The target was a DNA-binding protein from Paraburkholderia.

Target sequence: MTDDEAGLEARLFVFVRERGYPVAGDGSTNESGAAACLGYASRSTLAKQHACGKLRLRFRMAGRSRWYAIADIARYLSDWRNG

Starting minibinder: SEEEKEVLISAWITALSVLLDLSERLGQDLSIERIQPMKKDGSVKVTIGIELESGTEVEITATLSKREAKNRSVVYRRLAEKLEEALNN

Predicted structure:
Amino acid sequence: MTDDEAGLEARLFVFVRERGYPVAGDGSTNESGAAACLGYASRSTLAKQHACGKLRLRFRMAGRSRWYAIADIARYLSDWRNG
Amino acid sequence: SEEEKEVLISAWITALSVLLDLSERLGQDLSIERIQPMKKDGSVKVTIGIELESGTEVEITATLSKREAKNRSVVYRRLAEKLEEALNN
Repeated sequence: MTDDEAGLEARLFVFVRERGYPVAGDGSTNESGAAACLGYASRSTLAKQHACGKLRLRFRMAGRSRWYAIADIARYLSDWRNG
Repeated sequence: SEEEKEVLISAWITALSVLLDLSERLGQDLSIERIQPMKKDGSVKVTIGIELESGTEVEITATLSKREAKNRSVVYRRLAEKLEEALNN
């Protein structure tokens, strides 16, 4: 993980907790938290991407909910910005 | 540079917080489309997408200095102004 990714990950972790989204012990958040980190006001954006086969983030299932590692979100955003 | 990267990360986090508050207050489905550094003076250009009820998508942009991009109140005011202009056209 680069310094950019680690710095962004730490900032996203704080953001997620401040907005009241859950964080699991493995550093993941639910789909609503993940959508917010990606700059989507609605969680439905990720749900639509998954349904269409366009979701480029990996996730794990916890019950009926998709959970996304904040580290993966940080890496995705770092690639998206500038490599 | 490390400073440019820090500015972009700070701008991203600030814009996320502002976006969520504005989306809730305005009842609009908003997204951050991009945040781009402006090479010449280190300012940051923020592009916000708006999905209207008609299904039409509109984009707005705001340019913020390095200092402004880290200031939640400034970012909130600047984006709110741009959003209101777009929604009232």

Every structure and every effect you will hear about came from computation rather than measurement.

We began with leucine 19 to methionine, in the binder's first helix, and against the starting design it was computed to be positive for binding. Leu19 had rested on just Gly39, in a loop of the target. Met19 kept that contact and reached Tyr40 and Ala41 as well, so its longer, more flexible side chain probably covered the loop better. This candidate became the template, the design on which further mutations were made.

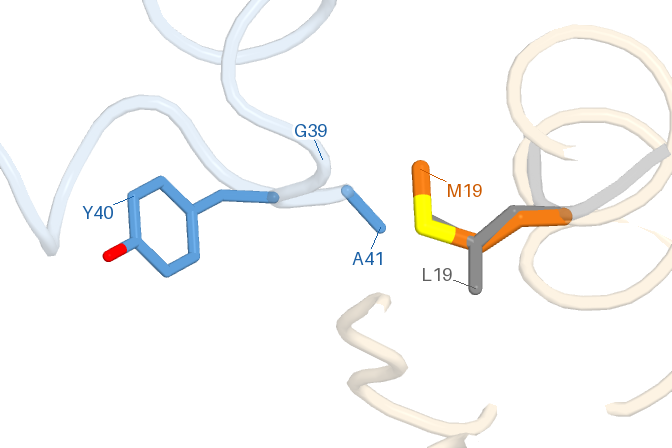
Leucine 19 to methionine beside the target's Gly39, Tyr40 and Ala41, with the old side chain gray, the new one orange and target residues blue. Each close-up shows one of several predicted models, with close polar atoms joined by dashes; the description keeps to bonds found in a majority of the models.

The next candidate changed serine 31 to proline in the binder's first strand, and as a result predicted affinity fell sharply. Both residues lay against the target's Tyr40, but contacts shifted elsewhere. A few formed, while the binder's Ser10 lost its hydrogen bond to the target's Arg11, and the binder's Trp12 lost its hydrogen bond to the target's Cys37 backbone and its contact with Leu38. Proline restricts the backbone and lacks an amide hydrogen, so it may have distorted the strand and shifted the whole fit.

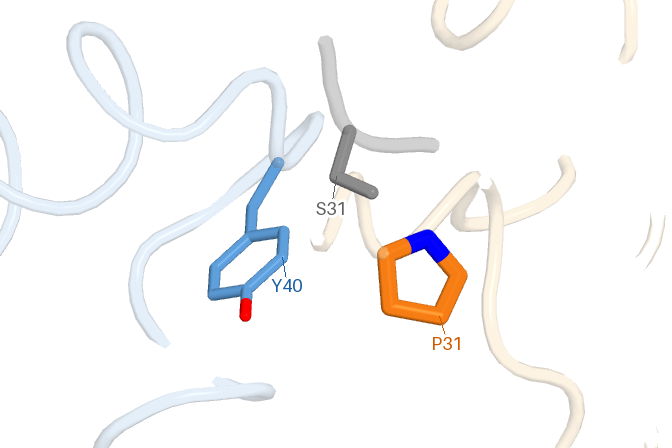
Serine 31 to proline beside the target's Tyr40, with the old binder laid onto the new pose.

Within the binder, isoleucine 9 to tyrosine, leucine 20 to alanine and leucine 30 to threonine together greatly decreased predicted affinity. No reliable complex emerged. In the first helix, Ile9 had sat against the target's Leu8 and Arg11, and Leu20 against its Phe15, Arg19, Ala36 and Ala41. In the strand, Leu30 had made a backbone hydrogen bond to that same Ala41. Alanine would leave much of Leu20's space empty, but we could not separate the three effects.

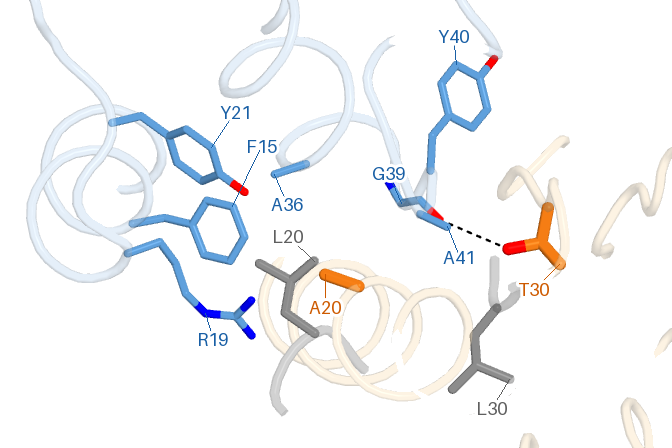
Leucine 20 to alanine and leucine 30 to threonine, with target residues including Phe15, Arg19, Ala36 and Ala41.

For serine 17 to aspartate, methionine 19 to leucine and leucine 20 to glutamate, the modelled effect on binding was strongly unfavorable. Again the binder's placement was uncertain. Ser17 had only grazed the target's Phe15 and Arg19, and Leu19 undid the earlier gain. Glu20 would bring a charge into a largely nonpolar patch, a plausible cost, though it was not tested alone.

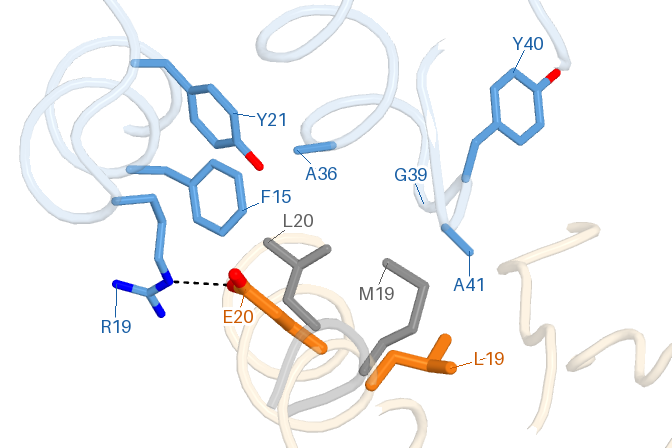
Leucine 20 to glutamate and methionine 19 to leucine, near the target's Phe15, Arg19 and Gly39 to Ala41.

Following leucine 20 to valine on its own, predicted affinity turned out lower. Val20 still touched the target's Arg19, but it no longer reached Phe15, Ala36 or Ala41. Valine is nonpolar too, but it is a carbon shorter and branches close to the backbone. That suggested the site needed leucine's reach and shape as well as its greasiness.

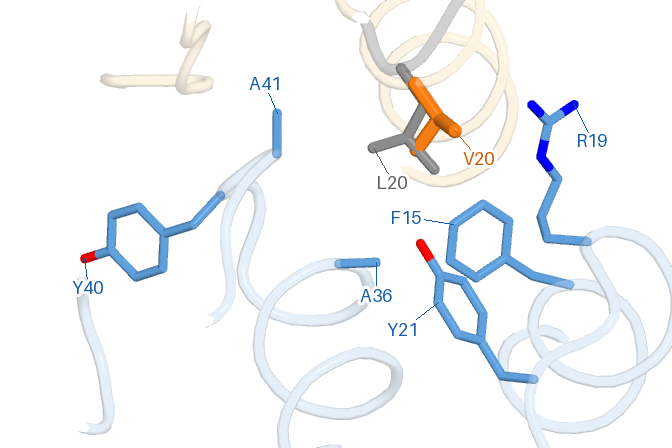
Leucine 20 to valine, with target residues including Phe15, Arg19, Ala36 and Ala41.

We then had glutamate 2 to arginine, serine 17 to arginine and isoleucine 35 to valine, which against the template were computed to be positive for binding. Arg17 lay on the target's Phe15 and Glu18 and formed a salt bridge with the latter, where serine had offered very little. Arg2 removed a negative charge near the target's Asp3, and Val35, in the strand, just brushed the target's Trp80. The binder's Glu24 also gained a salt bridge to the target's Arg19. Better charge matching may explain the gain, and all three mutations went into the template.

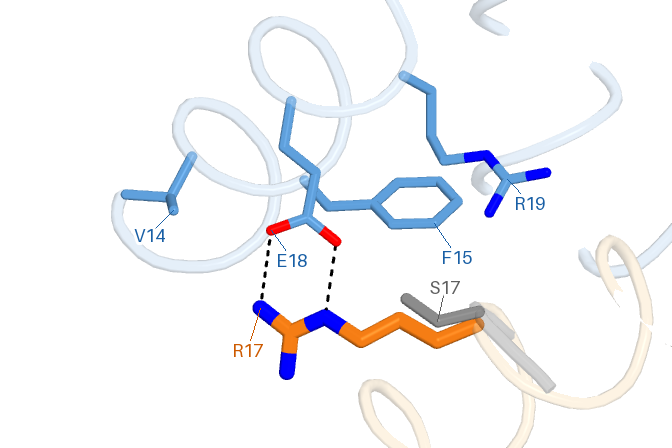
Serine 17 to arginine beside the target's Val14, Phe15, Glu18 and Arg19.

As a result of lysine 5 to glutamate, leucine 30 to glutamate and isoleucine 32 to glutamine, expected affinity dropped steeply. The prediction settled on no dependable arrangement. Lys5, early in the first helix, had touched the target's Asp4 and Arg81, forming a salt bridge with Asp4 that glutamate could not make. Leu30 and Ile32 had bonded through their backbones to the target's Ala41 and Gly39. Such bonds need no particular side chain, but polar replacements might have unsettled the strand that presented them.

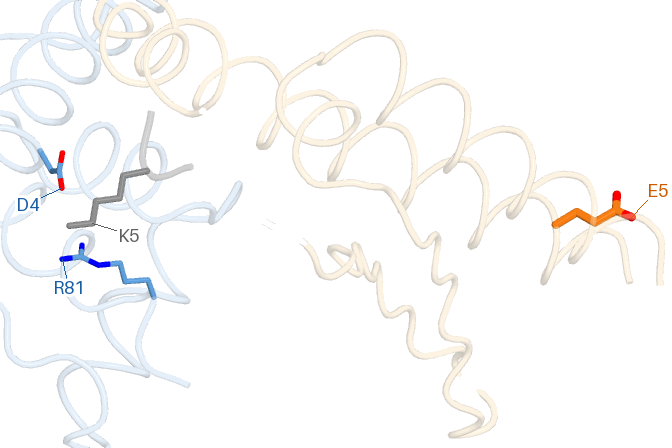
Lysine 5 to glutamate near the target's Asp4 and Arg81, with the candidate laid onto the template's pose.

Changing leucine 16 to glutamine, aspartate 21 to glutamate and arginine 72 to glutamate greatly decreased the binder's predicted affinity. There was no trustworthy complex to inspect. Leu16 had nestled against the target's Phe15 and Cys37, nonpolar neighbors that would offer glutamine little. Asp21 had formed a salt bridge with the target's Arg19, while Arg72, in the binder's third helix, had sat near that same positive charge. Both glutamates looked reasonable by charge, which made Gln16 a suspect, though an unproven one.

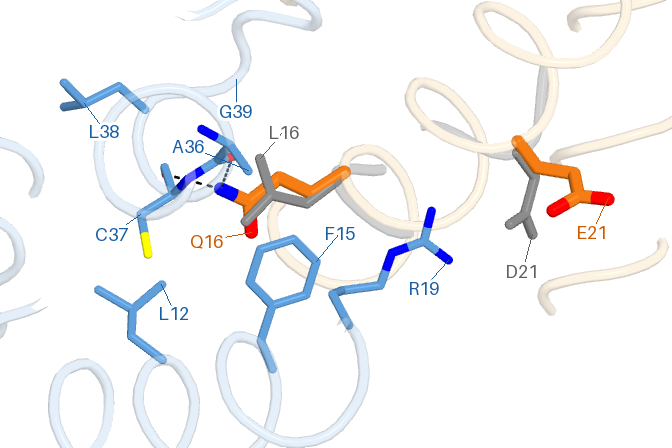
Leucine 16 to glutamine and aspartate 21 to glutamate, with target residues including Phe15, Arg19 and Cys37.

The combination of lysine 5 to glutamate, isoleucine 9 to methionine and aspartate 29 to proline had a strongly unfavorable computed effect on binding. It could not be placed with confidence. Lys5's partner on the target had been Asp4, Ile9 had rested on the target's Asp4 and Leu8, and Asp29 had skimmed its Ala41 and Ser42. A reversed charge, altered packing or a proline beside the hydrogen-bonded Leu30 could each have contributed.

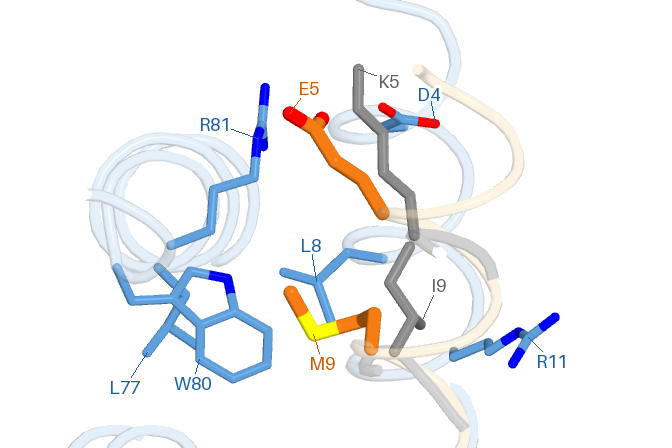
Isoleucine 9 to methionine and lysine 5 to glutamate near the target's Asp4, Leu8 and Arg11, with the candidate laid onto the template's pose.

After leucine 8 to lysine, isoleucine 13 to serine and serine 23 to methionine, all in the first helix, modelled affinity turned out far lower. No convincing binding mode remained. The binder's Leu8 had made no consistent contact, and Ser23 had only grazed the target's Ala41. Ile13, though, had pressed against the target's Arg11 and Leu12, so putting a small polar serine there was the most obvious, if unconfirmed, cost.

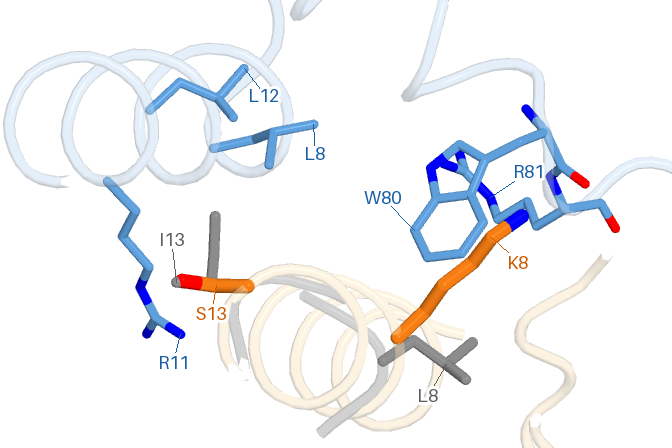
Isoleucine 13 to serine and leucine 8 to lysine near the target's Arg11, Leu12 and Trp80, with the candidate laid onto the template's pose.

Next came arginine 2 to lysine, arginine 17 to tyrosine and leucine 26 to phenylalanine, computed against the template as positive for binding. Tyr17 traded arginine's salt bridge with the target's Glu18 for a hydrogen bond, and its ring lay across Phe15, Glu18 and now Arg19. The binder's Arg72 also went from sitting near the target's Arg19 to pairing with Glu18. Neither Lys2 nor Phe26 made a lasting contact, so tyrosine was the likeliest contributor, although it was not isolated. This candidate became the template.

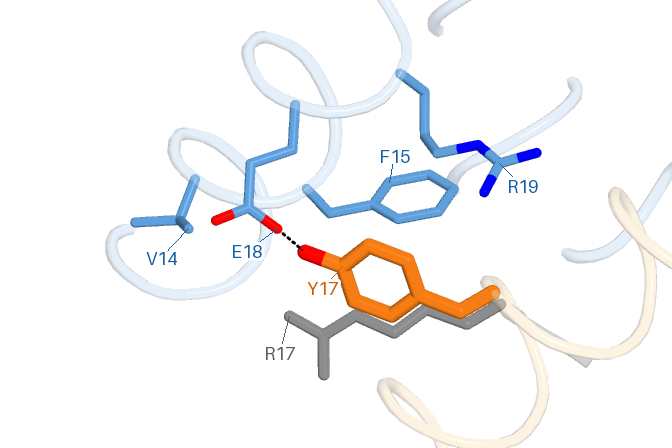
Arginine 17 to tyrosine beside the target's Val14, Phe15, Glu18 and Arg19.

With aspartate 29 to serine, predicted affinity held about level. Asp29, in the strand, had lightly touched the target's Ala41 and Ser42, and Ser29 brushed only Ser42. Apparently the charge had been doing little at this edge of the interface, and the template stayed as it was.

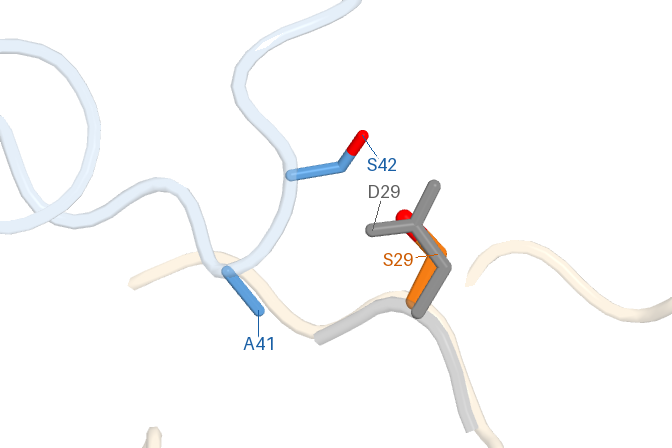
Aspartate 29 to serine beside the target's Ala41 and Ser42.

Within the binder, lysine 5 to glutamate, tyrosine 17 to aspartate and methionine 19 to leucine greatly decreased expected affinity. Glu5 set a negative charge beside the target's Asp4, where there had been a salt bridge. Asp17 gained a salt bridge and a backbone hydrogen bond with the target's Arg19, but gave up tyrosine's contacts with Phe15 and Glu18. Leu19 touched the target's Gly39 and Ala41 but missed Tyr40. The new ion pair seemingly could not repay those combined losses.

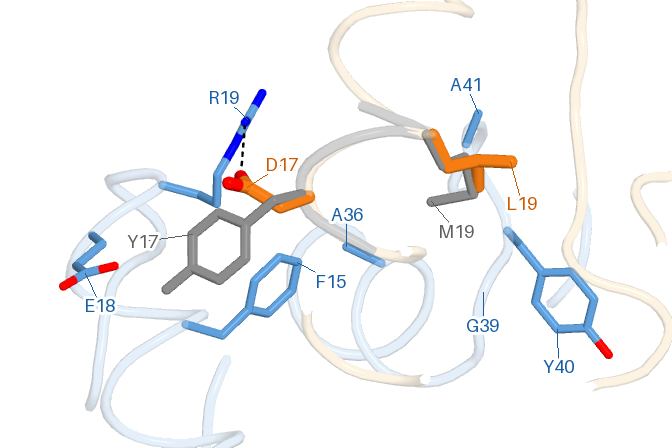
Tyrosine 17 to aspartate and methionine 19 to leucine, with target residues including Phe15, Glu18, Arg19 and Tyr40.

For lysine 5 to arginine, the computed effect on binding was essentially null. Arg5 lay against the target's Asp4 and formed a salt bridge with it, just as lysine had. Either long, positive side chain seemed to serve, and the template kept its lysine.

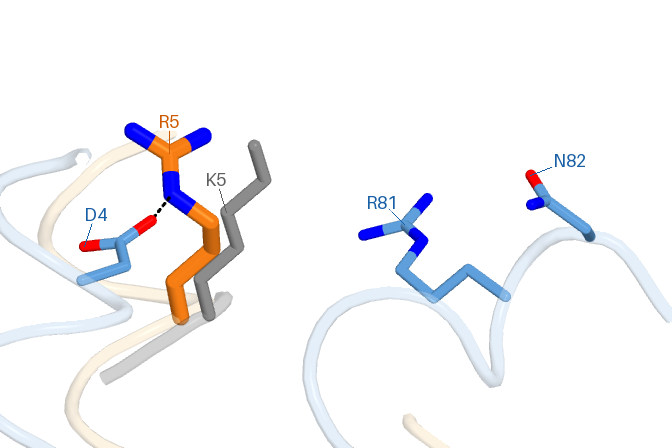
Lysine 5 to arginine near the target's Asp4, Arg81 and Asn82.

Following aspartate 29 to asparagine, predicted affinity turned out about the same. Asn29 kept the glancing contacts with the target's Ala41 and Ser42 and added an equally faint one with Thr45. Like serine, it suggested that a small polar residue was enough here, charged or not. Asp29 stayed.

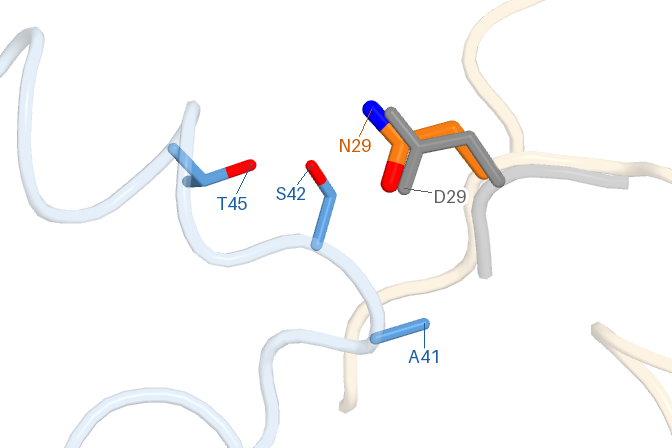
Aspartate 29 to asparagine beside the target's Ala41, Ser42 and Thr45.

Another candidate carried serine 10 to tyrosine, tyrosine 17 to leucine and aspartate 29 to tyrosine, and against the template it was computed to be strongly negative for binding. Tyr10 leaned on the target's Arg11 but lost serine's hydrogen bond to it. Leu17 kept the target's Phe15 and Arg19 but let go of Glu18. Tyr29 made fuller contact with the target's Ala41 and Ser42, while the binder's Ile9 and Leu20 lost touch with the target's Asp4 and Ala36, respectively. Perhaps the added bulk disturbed the fit while two hydrogen bonds were being given up.

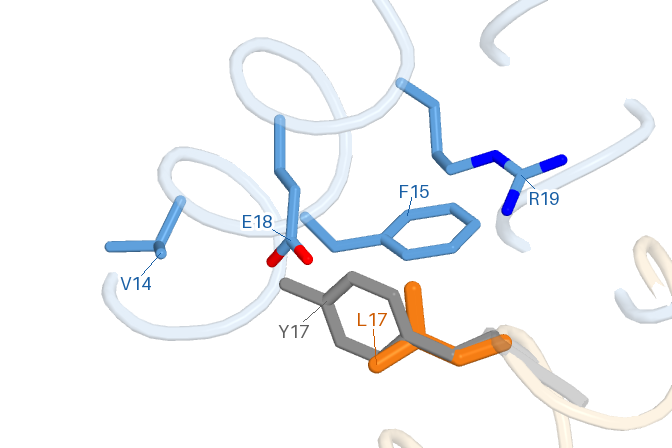
Tyrosine 17 to leucine beside the target's Val14, Phe15, Glu18 and Arg19.

As a result of glutamate 6 to lysine, tyrosine 17 to aspartate and isoleucine 32 to leucine, modelled affinity decreased. Lys6 lost glutamate's faint contact with the target's Arg11, whereas Leu32 preserved both the packing and the backbone bond with the target's Gly39. Asp17 again paired with the target's Arg19 at the expense of Phe15 and Glu18, and the binder's Trp12 slipped off the target's Leu38. The drop was smaller than when Asp17 came with Glu5 and Leu19, hinting that those two had added to that loss.

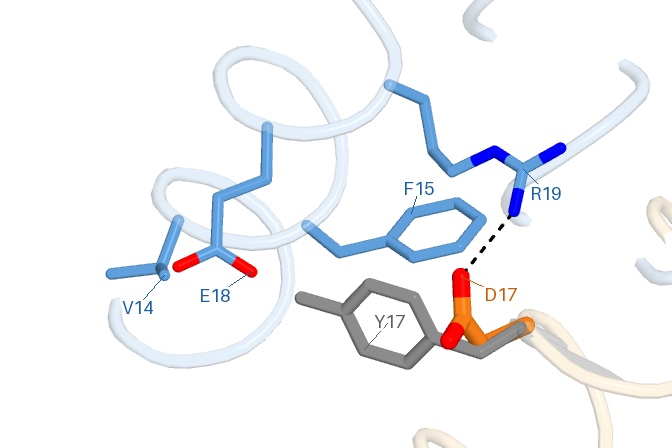
Tyrosine 17 to aspartate beside the target's Val14, Phe15, Glu18 and Arg19.

Changing isoleucine 13 to alanine, leucine 16 to asparagine and leucine 20 to isoleucine greatly decreased the binder's predicted affinity. The complex could no longer be modelled reliably. These three had formed a nonpolar stripe along the first helix, covering target residues that included Leu12, Phe15, Cys37 and Ala36. Shrinking one, making another polar and reshaping the third probably removed too much of that surface at once.

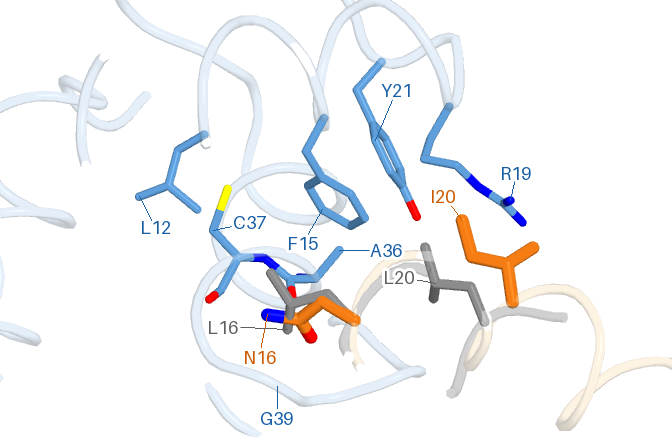
Leucine 20 to isoleucine and leucine 16 to asparagine near the target's Phe15, Ala36 and Cys37, with the candidate laid onto the template's pose.

The best design overall was therefore the template that introduced Tyr17. It differed from the start at Lys2, Tyr17, Met19, Phe26 and Val35, and it was predicted to bind far better, with a confidently modelled interface.

Final sequence: SKEEKEVLISAWITALYVMLDLSERFGQDLSIERVQPMKKDGSVKVTIGIELESGTEVEITATLSKREAKNRSVVYRRLAEKLEEALNN

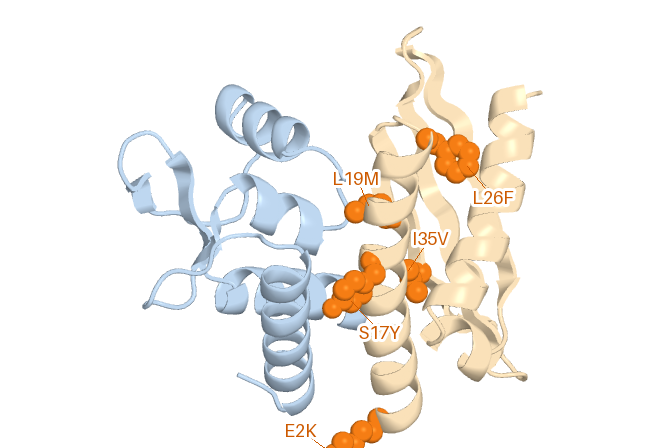
The whole final complex, with the target pale blue, the binder pale orange and the side chains that differ from the start as orange spheres.

So what did this target want from a binder? The predictions favored a helix with a nonpolar face of Ile9, Trp12, Ile13, Leu16 and Leu20. Trp12 was never mutated, but it touched the target's Leu38, Leu77 and Trp80 and hydrogen-bonded to its Cys37 backbone. The clearest single-mutation evidence on that helix favored leucine over valine at position 20, and methionine over leucine at position 19. At position 17, the best design had a tyrosine that could both cover the target's Phe15 and bond to its Glu18.

Around that face, the predictions favored matched polar partners: lysine or arginine at position 5 for the target's Asp4, Ser10 for its Arg11, Asp21 for its Arg19 and Arg72 for its Glu18. They also favored an intact strand at binder positions 30 to 32, bonded backbone to backbone with the target's Gly39 and Ala41, while position 29 tolerated small polar residues.

The predictions argued against proline at position 31. Less directly, because the mutations came in groups, they argued against glutamate at position 5, aspartate at position 17, and small or polar residues on the helix's nonpolar face.